Q: How does a binder grip a site where greasy side chains lie among backbone groups that need hydrogen-bond partners? The target is a formyl transferase C-terminal domain-containing protein from Bacteroidota, and the binder is a nanobody.

Target: MELIQKNEAQPRKQLKTKALKEAPKLTSENTQIDWSLPIDRIDLFIRGLSPFPSAWTLLINSGEEMKVKIFDCAVENADHTEAIGSLFRSKKELKVAVQGGYLYIKVMQLPAKRKMEIAALLNGYEFDTDAKFV

Starting nanobody: QVQLVESGGGLVQPGGSLRLSCAASGFNLGGYLAYWVRQAPGKGPEWLSHMLVQLGNTKYTDSVKGRFTISRDNAKNTLYLQMNSLKPDDTAVYYCVALSISNQGDLYWGQGTQVTVSS

Structure prediction before any mutation:
């Protein structure tokens, strides 16, 4: 059974079931967010891994390092000179500086806590002025 | 080389159904996050649904939830979008998109397939 080989100018084959090797395994390492990528890649990565297994990052806050999961975000395109990964917070919003603008974190989970909307999380957790994702 | 090719678009009456296909070549979809996106004339892209292909997890935007179903056939390395109860507002070019999990910079778009819902 031949799927669409027909529409191609190449005599390949052999991408078909026998030519395809194993897909790369999901691992903790390959679900970590790469903050150095353009904003649209990061947005898609977070969205595509939500809700399971989720995208994760390290949060550096008050000299402590912890693994956090990010489930939803929103893109703001903007020019800026902020260091990539730097966090900026208000009473109800948290955003991270990335290439091409800022990602607003909408839903996030701290270790051993339930996932929360960011406004609720900010009521119970304090981000220092030099907090960042890595 | 890597390629995504959509097919199955066409003209359909309101209330009808279509099944879109997205055949991947040059890579195994199982290592990817797969998305369906549409763009109506004069509007920005709308991200409708995605699947973590290896696990089969799916998510839908509210405008299509309950009417559209994303699925896959691993043996054919193909992603599908079953569209039921179609409305004139569903008229758009539909694209499949794949993002590599292991190389997060690798994003591939198909050429798109036109869906027109009209009486």
């Amino acid at each position: 059974m031949e799927l669409i080989q027909k529409n191609e100018a190449q005599p390949r084959k052999q991408l078909k079931t026998k030519a395809l090797k194993e897909a790369p395994k999901l691992t903790s390492e390959n679900t970590q967010i790469d903050w150095s990528l353009p904003i649209d890649r990061i947005d898609l990565f977070i969205r595509g891994l939500s809700p399971f297994p989720s995208a994760w990052t390290l949060l550096i806050n008050s000299g402590e390092e912890m693994k956090v999961k990010i489930f939803d975000c929103a893109v703001e395109n903007a020019d800026h000179t902020e260091a990539i990964g730097s966090l900026f917070r208000s009473k109800k919003e948290l955003k991270v500086a990335v290439q091409g603008g800022y990602l607003y974190i909408k839903v996030m989970q701290l270790p051993a806590k339930r996932k929360m909307e960011i406004a609720a999380l900010l009521n119970g957790y304090e981000f220092d002025t030099d907090a960042k994702f890595v | 080389q890597v390629q995504l090719v959509e097919s199955g678009g066409g003209l359909v009456q309101p209330g009808g159904s279509l099944r879109l296909s997205c055949a991947a070549s040059g890579f195994n979809l199982g290592g990817y996050l797969a998305y369906w996106v549409r763009q109506a004339p004069g509007k920005g892209p709308e991200w409708l649904s995605h699947m973590l292909v290896q696990l089969g997890n799916t998510k839908y935007t509210d405008s299509v939830k309950g009417r559209f179903t994303i699925s896959r056939d691993n043996a054919k390395n193909t992603l599908y979008l079953q569209m039921n109860s179609l409305k004139p507002d569903d008229t758009a070019v539909y694209y499949c998109v794949a993002l590599s999990i292991s190389n997060q910079g690798d994003l591939y778009w198909g050429q798109g397939t036109q869906v027109t819902v009209s009486s």

A: It has to cover the nonpolar surface without stranding polar groups. The site includes the target's helical Leu44, Phe45 and Gly48, and loops bearing Leu26, Gln32 and Phe52. Numbering runs sequentially along each chain, not by an antibody scheme. All structures and binding effects here are predicted, not measured.

Q: What's Leu52Met/Leu55Tyr/Ser102Val in the nanobody likely to do to binding?

A: Likely diminish it. In CDR2, Met52 loses the target's Leu49, while Tyr55 gives up target Phe52 and hydrogen-bonds to Leu26's backbone. Val102 in CDR3 gains packing, but the binder shifts and its Gln54 loses its own bond to Leu26. No single edit can be blamed, and none is kept.

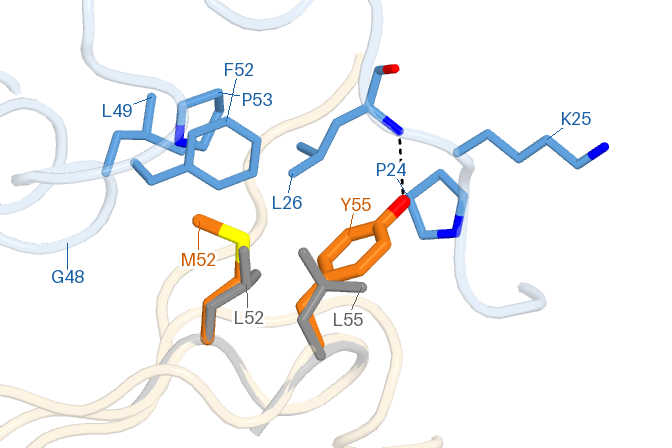
Leu52Met/Leu55Tyr near target Leu26, Leu49 and Phe52, with the old binder overlaid on the new pose, old side chains gray, new ones orange and target residues blue. Each close-up shows one of several predicted models, with close polar atoms joined by dashes; the text follows the consensus of the predictions, so the two can differ.

Q: For the Ile101Thr variant, which way does binding move, if at all?

A: Downward, by prediction. This CDR3 residue keeps target Leu26 but loses Asn30, and the binder's Leu52 and Gln54 also shed contacts. Threonine may be too small and polar for this spot.

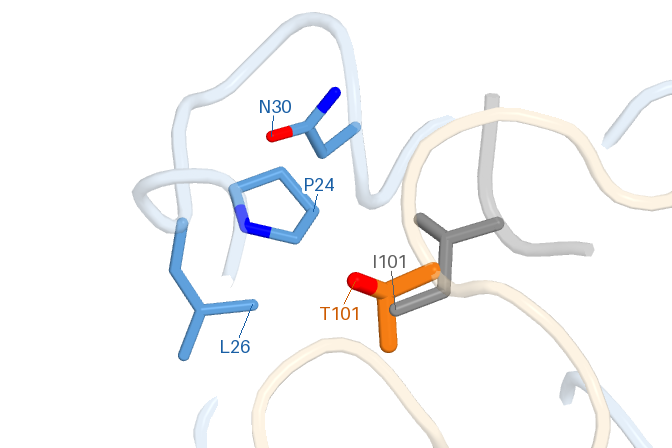
Ile101Thr beside target Pro24, Leu26 and Asn30.

Q: Does Leu52Trp/Leu55Val/Gly105Leu do anything to binding at all?

A: Yes, it greatly weakens predicted binding. In the baseline, the leucines cover target Leu26, Leu49, Phe52 and Pro53, and Gly105's backbone bonds to target Arg41. The variant cannot be placed reliably, so crowding by tryptophan is only a guess.

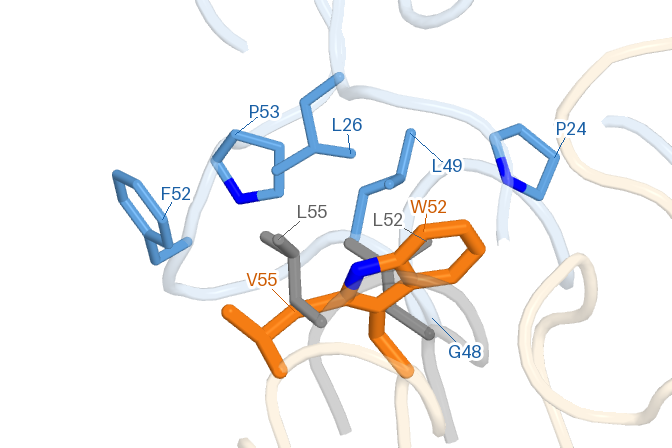
Leu52Trp/Leu55Val with target Leu26, Leu49, Phe52 and Pro53.

Q: What happens to binding when the binder carries Leu107Ile?

A: It probably stays level. This CDR3 side chain keeps target Arg41 but leaves Leu44. As the binder shifts, its Ser102 gains target Pro24 and its Leu52 loses target Leu26, perhaps an even trade. The baseline stands.

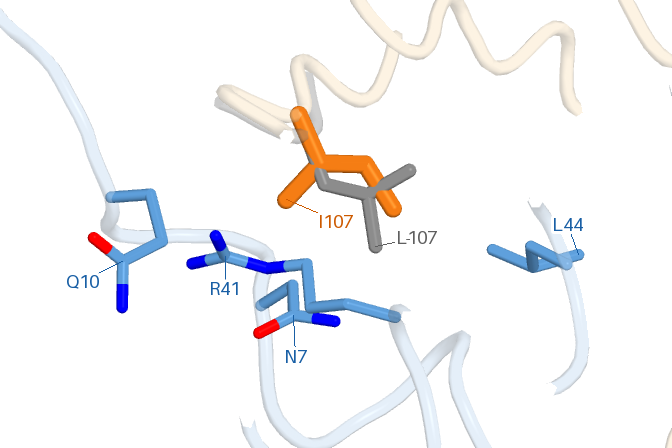
Leu107Ile near target Arg41 and Leu44, with the old binder overlaid on the new pose.

Q: Is Tyr35Val tolerated without loss of affinity?

A: No, predicted affinity falls sharply. Tyr35 in CDR1 lies against target Leu44 and Gly48 and hydrogen-bonds to Leu44's backbone. No dependable pose emerges with valine, which presumably lacks the reach and hydroxyl for that job.

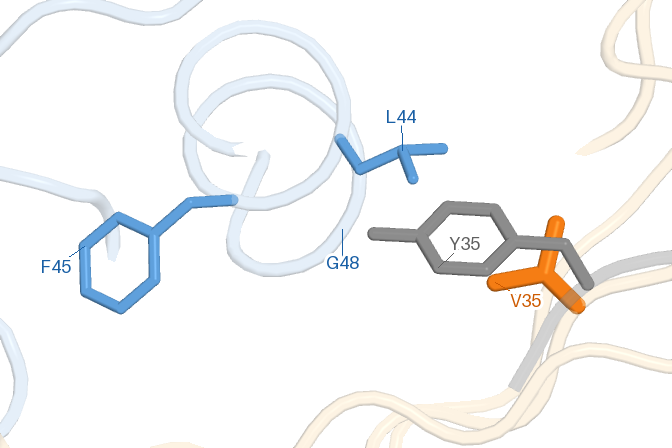
Tyr35Val with target Leu44, Phe45 and Gly48.

Q: How does Leu52Val change affinity for the target?

A: Probably raises it. Valine lets go of target Leu26 but keeps Leu49 and Pro53. The binder's His50 gains a bond to target Ser50's backbone, and its Gln54 meets target Lys25. A shorter side chain may let CDR2 settle better. This becomes the baseline.

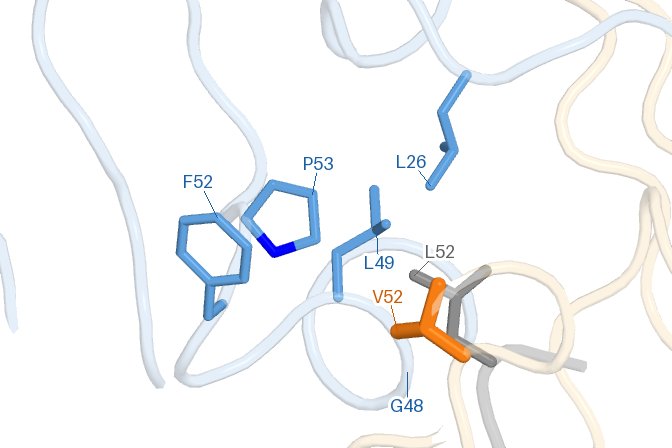
Leu52Val among target Leu26, Leu49 and Pro53.

Q: What's Gln54Ile/Asn57Tyr/Ile101Leu likely to do to binding?

A: Likely nothing. Ile54 and Tyr57 forfeit hydrogen bonds to the target backbone at Leu26 and Phe52, and Leu101 sits loosely in a shifted pose. The tyrosine ring, resting on target Pro51 and Phe52, may compensate. The edits are not kept.

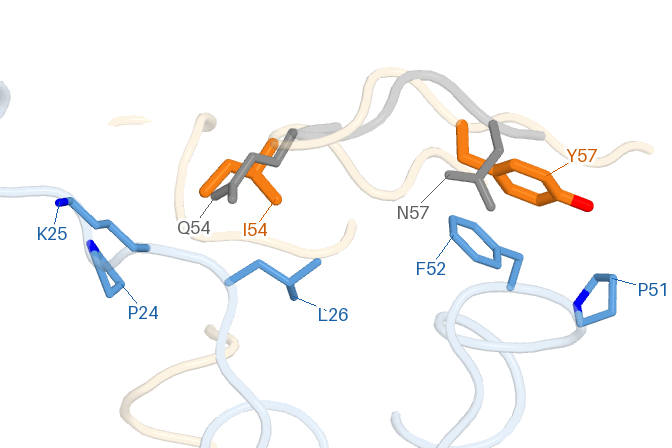
Gln54Ile/Asn57Tyr near target Lys25, Leu26, Pro51 and Phe52.

Q: For Ile101Leu alone, what is the direction of any change?

A: No change is predicted, and the baseline stays. The pose moves, and leucine holds target Leu26 without Asn30. Threonine loses the same contact and fares worse, suggesting that nonpolar bulk matters more than touching Asn30.

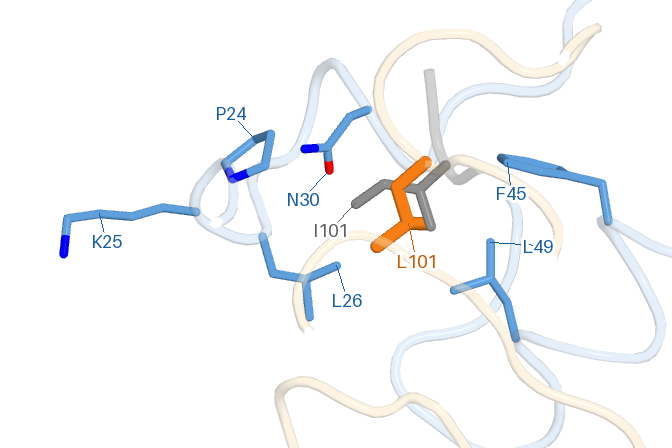
Ile101Leu with target Leu26, Asn30, Phe45 and Leu49.

Q: Does Lys59Val do anything to binding?

A: Yes, it is predicted to strengthen it, and the edit is carried forward. Either residue at this CDR2 position only grazes target Ser50 and Pro51, and the binder's Val52 loses target Pro53, so the contacts don't explain the gain.

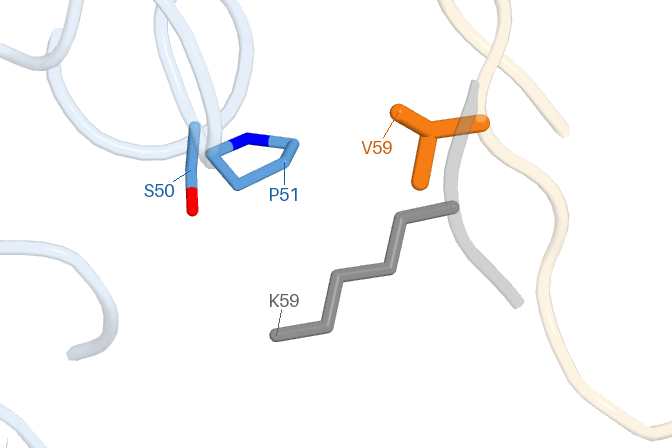
Lys59Val beside target Ser50 and Pro51.

Q: What happens to binding with Tyr35Ile/Gln104Asn/Leu107Gln?

A: It probably deteriorates severely. Ile35 loses the bond to target Leu44's backbone, and Gln107 merely brushes target Arg41 and Leu44. In CDR3, Gln104 bonds to the target backbone at Gln32 and Asp34 and lies against Leu37 and Phe45; the shorter asparagine does none of this. Each edit could contribute.

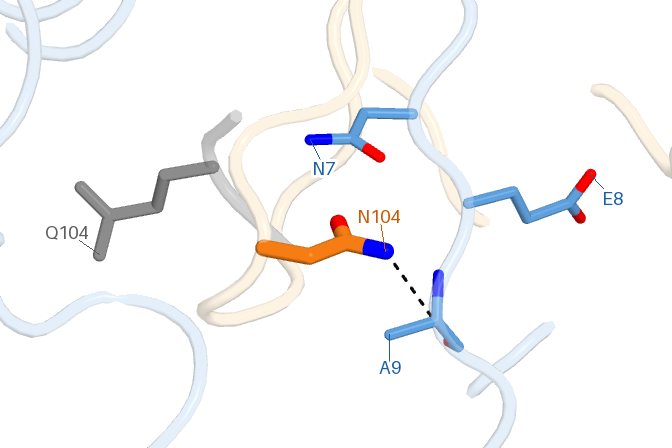
Gln104Asn near target Asn7, Glu8 and Ala9, with the old binder overlaid on the new pose.

Q: Is Asn57Phe/Ile101Leu/Gly105Arg tolerated without loss of affinity?

A: Yes, and predicted affinity even improves. Phe57 trades a hydrogen bond for ring contact with target Pro51 and Phe52. Leu101 moves from target Leu26 and Asn30 to Leu49. Arg105 keeps its backbone bond to target Arg41 and adds packing against Leu37. All three join the baseline, though this variant can't apportion the credit.

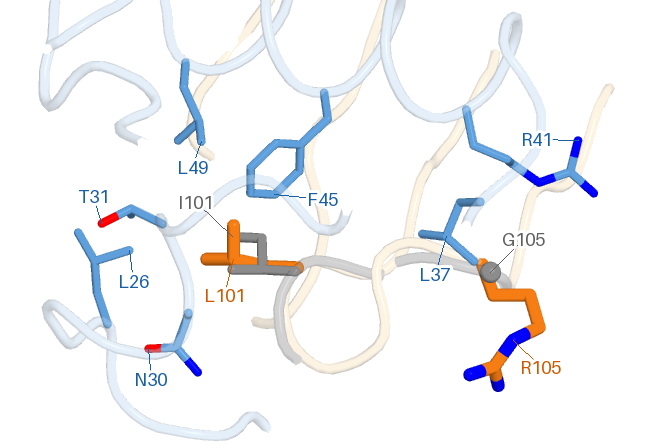
Ile101Leu/Gly105Arg with target Leu26, Leu37, Arg41 and Leu49.

Q: How does the reversal Phe57Asn change affinity?

A: Probably leaves it unchanged. Asparagine gives up the ring's packing and regains the bond to target Phe52's backbone. The two seem comparable ways of holding this loop, so phenylalanine alone is unlikely to explain the preceding gain. Phe57 stays.

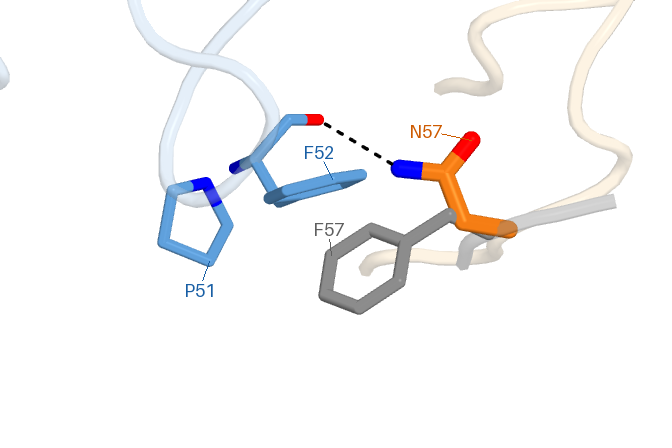
Phe57Asn beside target Pro51 and Phe52.

Q: What's Leu33Trp/His50Tyr/Phe57Val likely to do to binding?

A: Likely diminish it greatly. In the baseline, Leu33 in CDR1 covers target Phe45, Gly48 and Leu49, while His50 bonds to the target backbone at Arg47 and Ser50. Bigger rings may not fit against the helix, and valine removes the ring at binder position 57. Without a trustworthy pose, the cause remains uncertain.

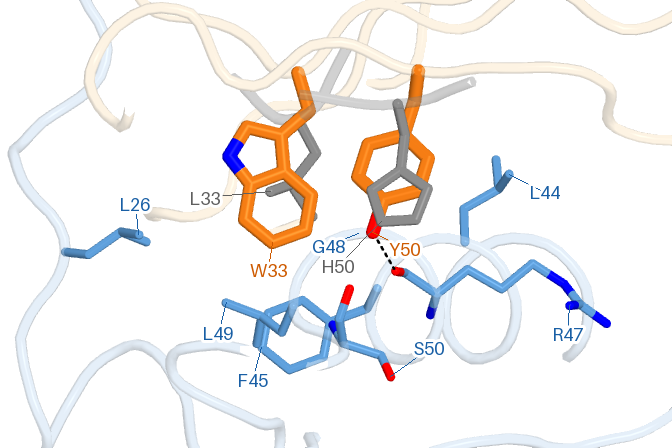
Leu33Trp/His50Tyr with target Phe45, Arg47, Gly48 and Ser50.

Q: For the Phe57Gln variant, which way does binding go?

A: Downward, in the prediction. Glutamine touches target Phe52 but loses Pro51, and the binder's Leu101 loses target Leu49. It seems to offer neither a ring's coverage nor asparagine's hydrogen bond.

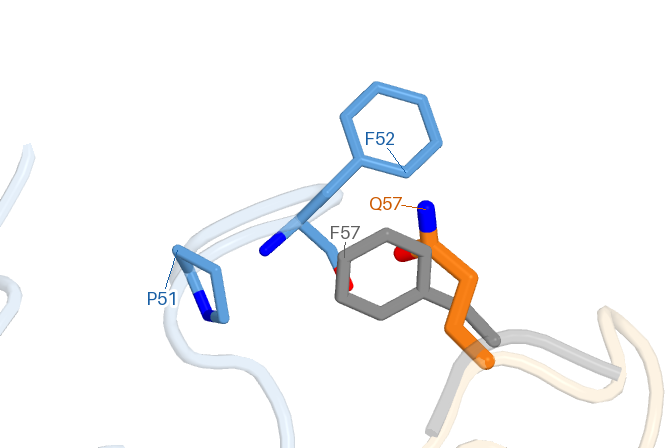
Phe57Gln beside target Pro51 and Phe52.

Q: Does Ser102Tyr do anything to binding at all?

A: Not really; it is computed to be neutral. Serine only skims target Pro24 and Asn30, whereas tyrosine leans on Pro24. That contact apparently adds little, and serine stays.

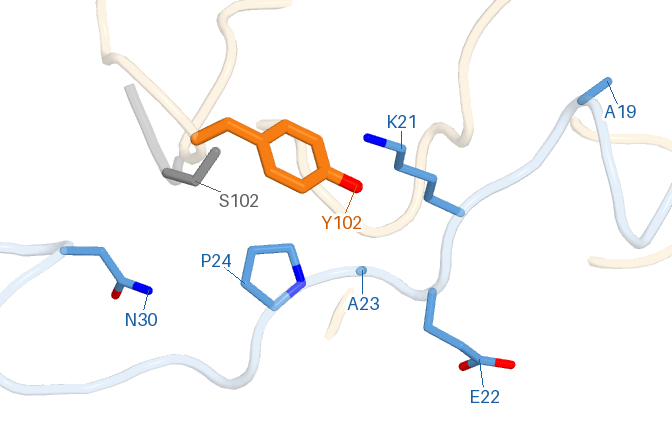
Ser102Tyr near target Ala23, Pro24 and Asn30.

Q: What happens when the binder carries Asn103Arg?

A: Binding probably deteriorates. Neither residue makes much contact with target Leu37, but the pose shifts. Despite new contacts elsewhere, the binder's Gln104 loses its bonds to target Gln32 and Asp34, and its Leu101 leaves target Leu49. The harm may be indirect, through a rearranged CDR3.

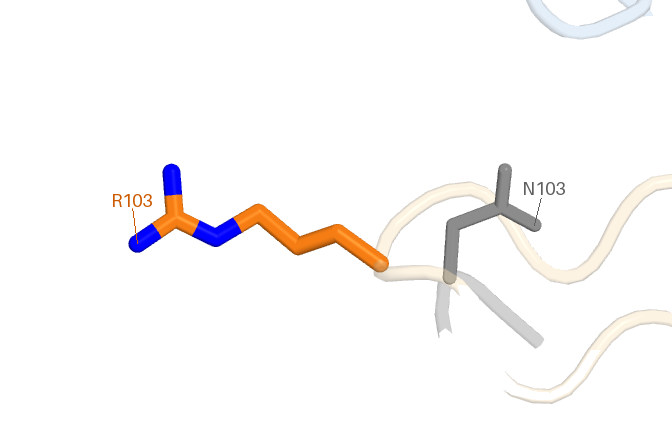
Asn103Arg, with the old binder overlaid on the new pose and no target residue near enough to draw.

Q: Is Arg105Gly tolerated without loss of affinity?

A: No, modelled affinity drops. The backbone bond to target Arg41 survives, but this position's contact with Leu37 goes, and the binder's Gln104 loses target Gln32, Asp34 and Phe45. This isolates a contribution from arginine, which may both cover Leu37 and steady its neighbour.

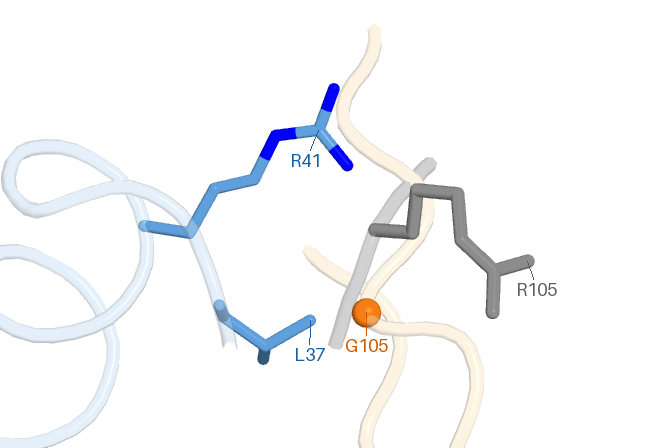
Arg105Gly beside target Leu37 and Arg41.

Q: Which design comes out best overall?

A: The one carrying Leu52Val/Asn57Phe/Lys59Val/Ile101Leu/Gly105Arg. It is predicted to bind far better than the start, with a confidently modelled interface.

Final nanobody: QVQLVESGGGLVQPGGSLRLSCAASGFNLGGYLAYWVRQAPGKGPEWLSHMVVQLGFTVYTDSVKGRFTISRDNAKNTLYLQMNSLKPDDTAVYYCVALSLSNQRDLYWGQGTQVTVSS

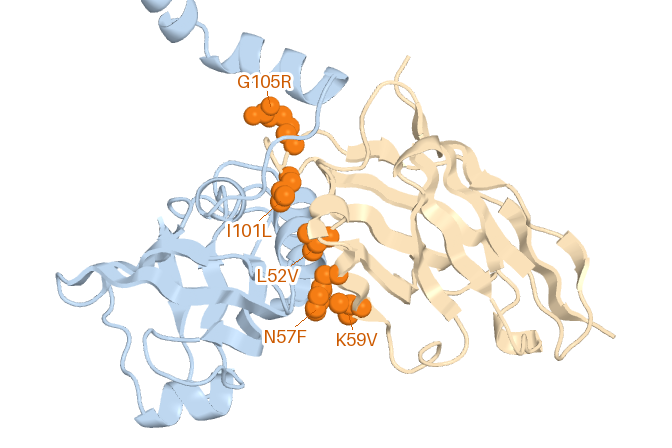
The final complex, with the target pale blue, the binder pale orange and side chains that differ from the start as orange spheres.

Q: What does this target want from a binder?

A: The predictions favor nonpolar cover combined with hydrogen bonds to the target's backbone. The binder's Leu33, Trp47, Leu99 and Leu107 cover the helix, while its Tyr35 and His50 bond to the backbone along and just past it. In CDR3, the favored arrangement has leucine or isoleucine at 101, glutamine at 104 reaching the target's Gln32 and Asp34, and arginine at 105 against target Leu37.

In CDR2, the predictions favor compact valine at 52, either phenylalanine or asparagine at 57, and, for unclear reasons, valine over lysine at 59. The binder's Gln54 and Leu55 hold the loop around target Leu26.

They argue against valine at binder position 35, glutamine at 57, threonine at 101, arginine at 103 and glycine at 105. Larger aromatics at 33, 50 and 52 also look risky, though they appear only alongside other edits.